# Fitting an antibody to a hemerythrin-like domain

The target, a hemerythrin-like domain-containing protein from Bacteroidota: MNNLEWSSTYETGIGKIDNQHKNFLEIITTIQKVEKENSDVKKVMRTINELVKYAQYHFLSEENFMEEINYPEFQLHKQLHYKLIELLNIEKNNLELNQISLSHFLDFAVNWFKNHTVNEDKKIAEFFRAQI

The starting antibody Fv: VH: DVQLQESGPSLVKPSQTLSLTCSVTGDSIANDPWSWIRKFPGNRLEYMGYVFKDDVTGYNPSLKSRISITRDTSKNQYYLDLNSVTTEDTATYYCANRPKRYWGQGTLVTVSA VL: DIVLTQSPATLSVTPGNSVSLSCRASQSVDNALHWYQQKSHESPRLLIKYASTLISGIPSRFSGSGSGTDFTLSINSVETEDFGMYFCQQFESISLTFGGGTKLEIK

The site spans the target's last helix and terminal residue (E126 to I132), a helical patch (F65, E68, I69) and the stretch from E11 to K16. Antibody residues are labelled VH or VL and numbered sequentially along each chain. All structures and binding outcomes here are computed predictions, not measurements. Each variant is compared with the parent sequence, the best design so far.

## VL CDR3 and VH CDR2

With E to K at VL position 92, the variant's predicted binding outperforms the parent sequence's. The glutamate sat near target E126, a like charge. Lysine turns that likely repulsion into a salt bridge, keeps the backbone hydrogen bond to target R129, and is carried forward.

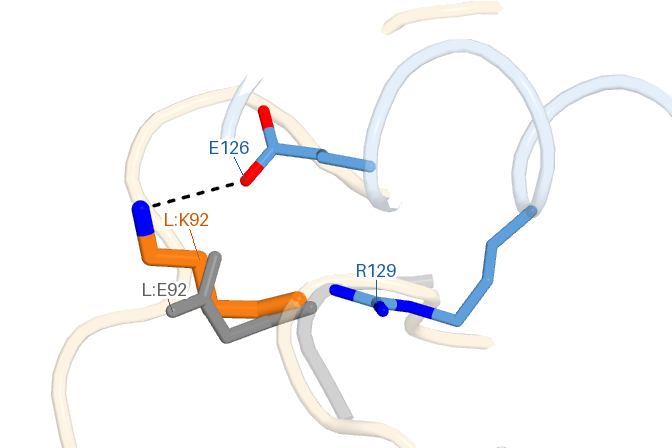
VL E92K beside target E126 and R129, with the old side chain gray, the new one orange and the target blue. These views use one predicted model apiece and draw its polar contacts as dashes; only those that persist from model to model count as bonds in the text.

Changing N to R at VH 31, V to D at VH 56 and I to V at VL 94 is predicted to make a tighter binder. Where valine only grazed target I14, aspartate hydrogen-bonds to the backbone of target G15 and K16, a plausible source of the gain. VH R31 makes no steady contact, and VL V94 loses target E11. All three mutations stay.

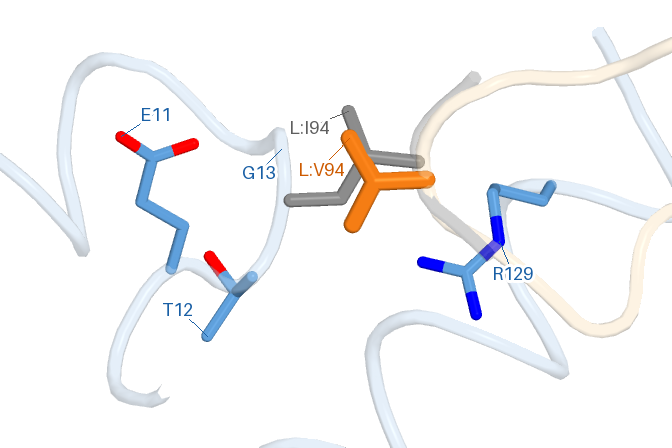
VL I94V beside target E11, T12, G13 and R129.

For S to R at VH 35, F to L at VH 52 and L to Y at VL 96, the prediction is strongly affinity-reducing. No reliable bound structure emerges to explain why. Shrinking VH F52, which rests against target F65, E68, I69 and F128, may cost packing, while the larger residues may crowd the target's tail.

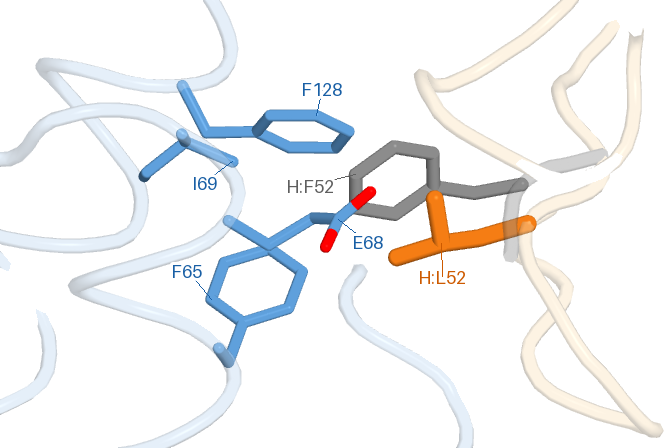
VH F52L beside target F65, E68, I69 and F128.

The form with K to F at VH 53, D to F at VH 56 and P to K at VH 99 is predicted to grip about as tightly as the parent sequence, and is not kept. The phenylalanines trade a salt bridge to target E68 and hydrogen bonds for packing around target F65. VH K99 and VH D54 gain hydrogen bonds to target Q131 and K16, respectively. Gains and losses may cancel.

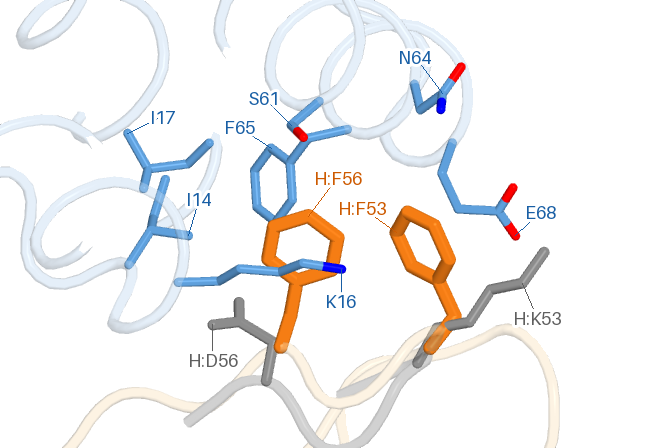
VH D56F and K53F beside target I14, K16, I17, F65 and E68.

Next come A to T at VL 32 and L to W at VL 96. Predicted binding is diminished. Threonine, like alanine, only brushes target E126. Tryptophan adds packing on target I132 and a hydrogen bond to target R129, but VL F91 loses target E126 and VH D56 its bond to target G15, suggesting a shifted fit.

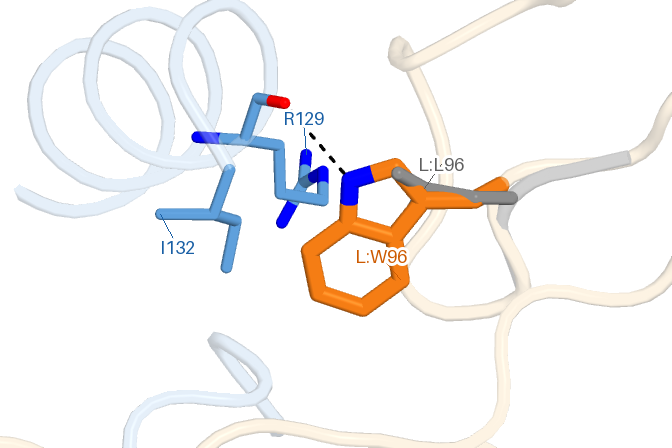
VL L96W beside target R129 and I132.

Introducing T to W at VH 57, F to H at VL 91 and V to D at VL 94 decreases predicted affinity. Tryptophan keeps the backbone bond to target G15, but histidine loses packing on target E126. Aspartate gives up target T12 and G13 and sits near target E11, which probably repels it.

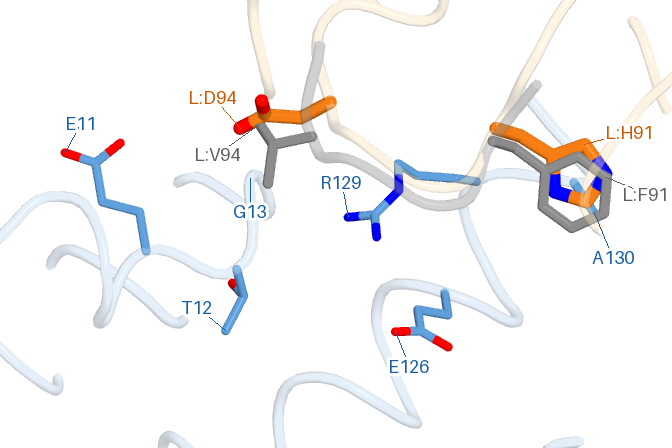
VL F91H and V94D beside target E11 to G13, E126, R129 and A130.

## Around the target's tail

With S to I at VH 35 and V to I at VL 94, the variant outperforms the parent sequence in predicted binding. VH I35 packs against target I132, which serine scarcely reached, and the restored VL I94 regains target E11. Both plausibly fill spare room, and both are kept.

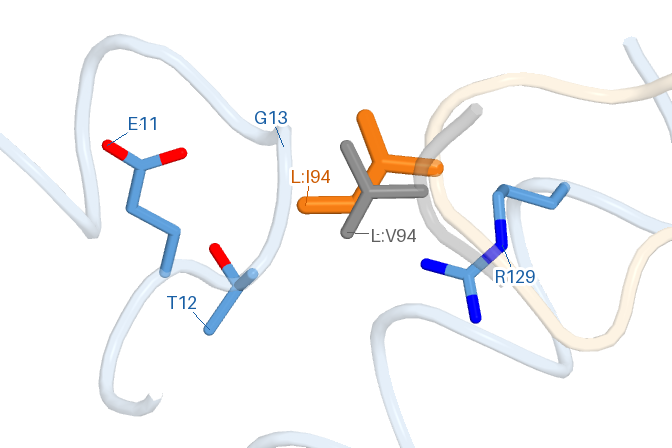
VL V94I beside target E11, T12, G13 and R129.

Changing P to K at VH 99 and R to G at VH 101 is expected to make a tighter binder, and both carry forward. Proline's packing on target Q131 becomes a hydrogen bond between backbones, perhaps because the loop is freer. Neither residue at VH 101 makes steady contact, so contacts cannot explain its part.

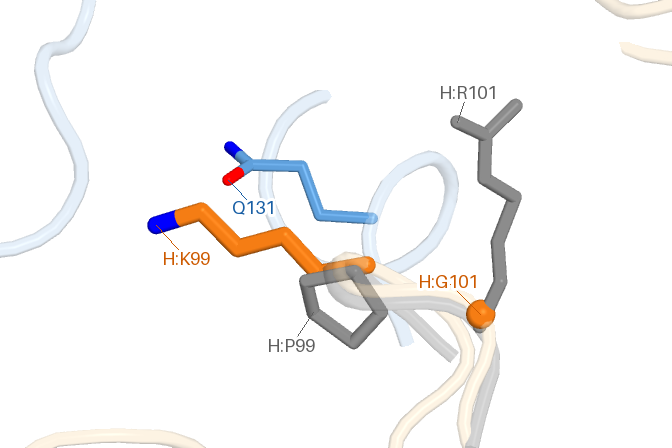
VH P99K and R101G with target Q131.

For Y to F at VH 50, G to D at VH 58 and K to Y at VL 92, the prediction is strongly affinity-reducing. The complex cannot be placed reliably, so explanations are tentative. VL Y92 cannot form the salt bridge to target E126, VH D58 may crowd target G13, and VH 50 loses its hydroxyl.

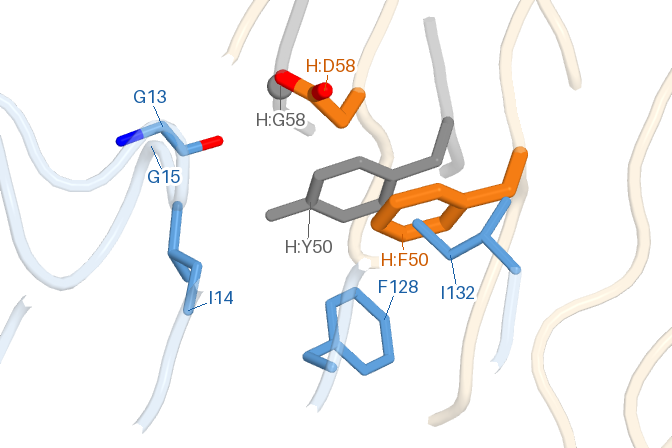
VH Y50F and G58D beside target G13 to G15, F128 and I132.

The form with R to L at VH 31, I to L at VH 35 and S to G at VL 93 is predicted to grip less tightly. In the parent sequence, VH R31 now forms a salt bridge with target E68, which leucine cannot. The other two positions keep their contacts, but VH Y47 loses packing on target I132, as does VL H34 on target A130.

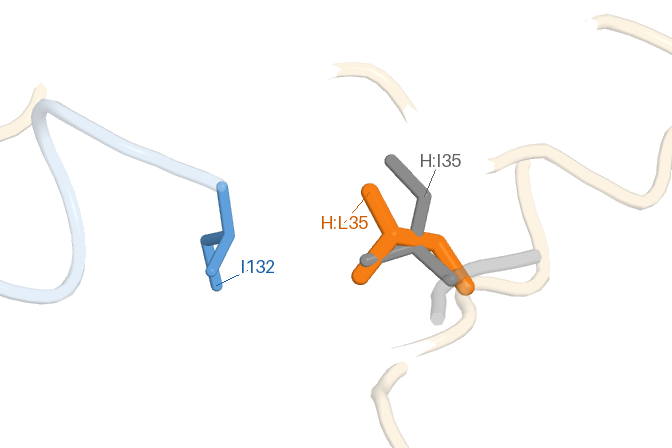
VH I35L beside target I132.

## The VH CDR2 face and the last helix

Here the mutations are P to I at VH 33 and Y to V at VH 50. Modelled binding is greatly diminished. Both positions keep target F128 but lose target I132. VH F52 also slips off target E68 and I69, and VH K53 loses its salt bridge, suggesting that the original shapes seat this whole face.

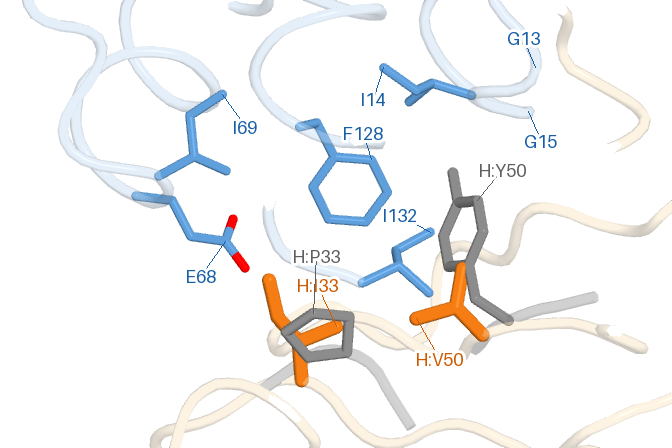
VH Y50V and P33I with target residues including E68, I69, F128 and I132.

Introducing D to F at VH 56 and R to K at VH 98 decreases predicted affinity. Phenylalanine again swaps hydrogen bonds for packing. Arginine bonds to the backbone of both target A130 and I132, whereas lysine reaches only the latter. Since VH F56 appeared in a neutral variant, lysine may be responsible, though neither is tested alone.

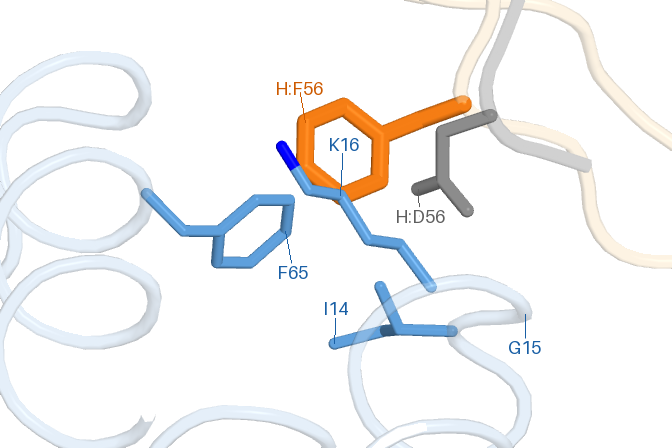
VH D56F beside target I14, G15, K16 and F65.

With R to L at VH 31, F to L at VL 91 and S to G at VL 93, the variant underperforms the parent sequence in predicted binding. VH 31 again loses its salt bridge. Glycine keeps the backbone bond to target R129, but VL L91 touches only target A130, where the broader ring also covered target E126 and R129.

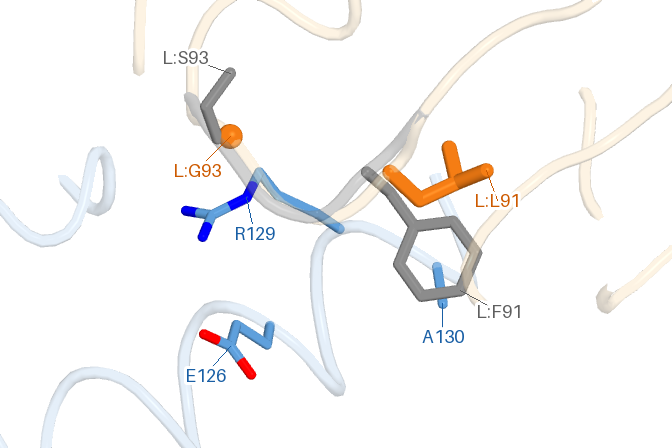
VL F91L and S93G beside target E126, R129 and A130.

Changing Y to R at VH 50 and D to E at VH 56 is predicted to make a far looser binder. Arginine still lies against target F128 and I132, but its charge probably suits them poorly. The longer glutamate holds target G15 and loses target K16. The VH T57 backbone bond to target G15 and the VH K64 salt bridge to target E11 also disappear.

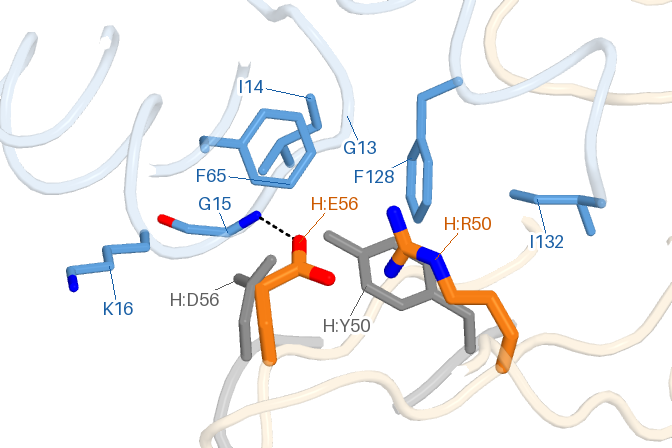
VH Y50R and D56E beside target G13 to K16, F65, F128 and I132.

For Y to R at VL 50 and L to Y at VL 96, the prediction is affinity-reducing. Arginine trades packing on target A130 for a salt bridge with target E126, and tyrosine adds a hydrogen bond to target I132. Losses elsewhere may outweigh these gains: VL H34 stops packing on target A130, and VH D56 loses its bond to target G15.

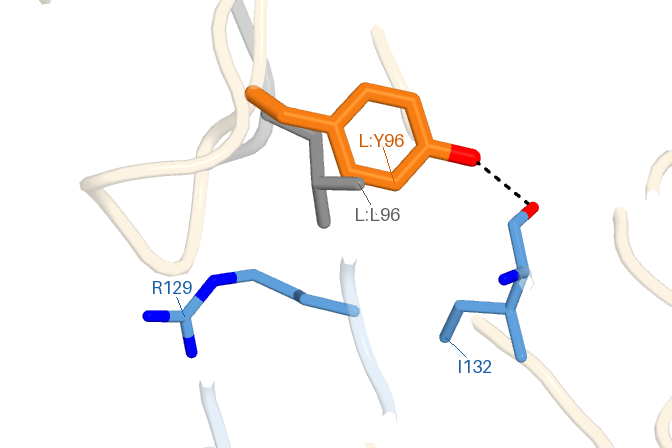
VL L96Y beside target R129 and I132.

## The whole interface

The best design carries VH N31R, S35I, V56D, P99K and R101G with VL E92K. It is predicted to bind far better than the start, through a confidently modelled interface.

Its sequence: VH: DVQLQESGPSLVKPSQTLSLTCSVTGDSIARDPWIWIRKFPGNRLEYMGYVFKDDDTGYNPSLKSRISITRDTSKNQYYLDLNSVTTEDTATYYCANRKKGYWGQGTLVTVSA VL: DIVLTQSPATLSVTPGNSVSLSCRASQSVDNALHWYQQKSHESPRLLIKYASTLISGIPSRFSGSGSGTDFTLSINSVETEDFGMYFCQQFKSISLTFGGGTKLEIK

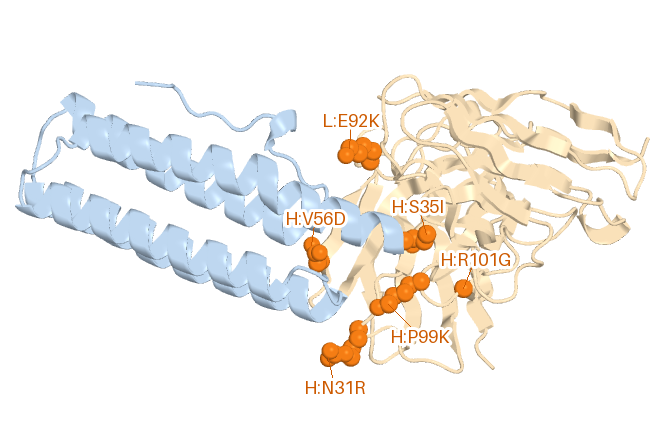
The final complex, with the target pale blue, the binder pale orange and the changed side chains as orange spheres.

Most mutations came in groups, so individual preferences are inferences. The predictions favor a snug, largely nonpolar cradle for target F128 and I132, built from VH P33, I35, Y47, Y50 and F52 with VL L96, plus a phenylalanine at VL 91 across the last helix. They favor positive charges facing the target's glutamates: VL K92 for target E126, and VH R31 and K53 for target E68. Exposed target backbone suits aspartate at VH 56, arginine at VH 98 and a backbone hydrogen bond from VH K99.

They disfavor variants that replace VH Y50, put a large aromatic at VL 96, or place an acid at VL 92 or 94.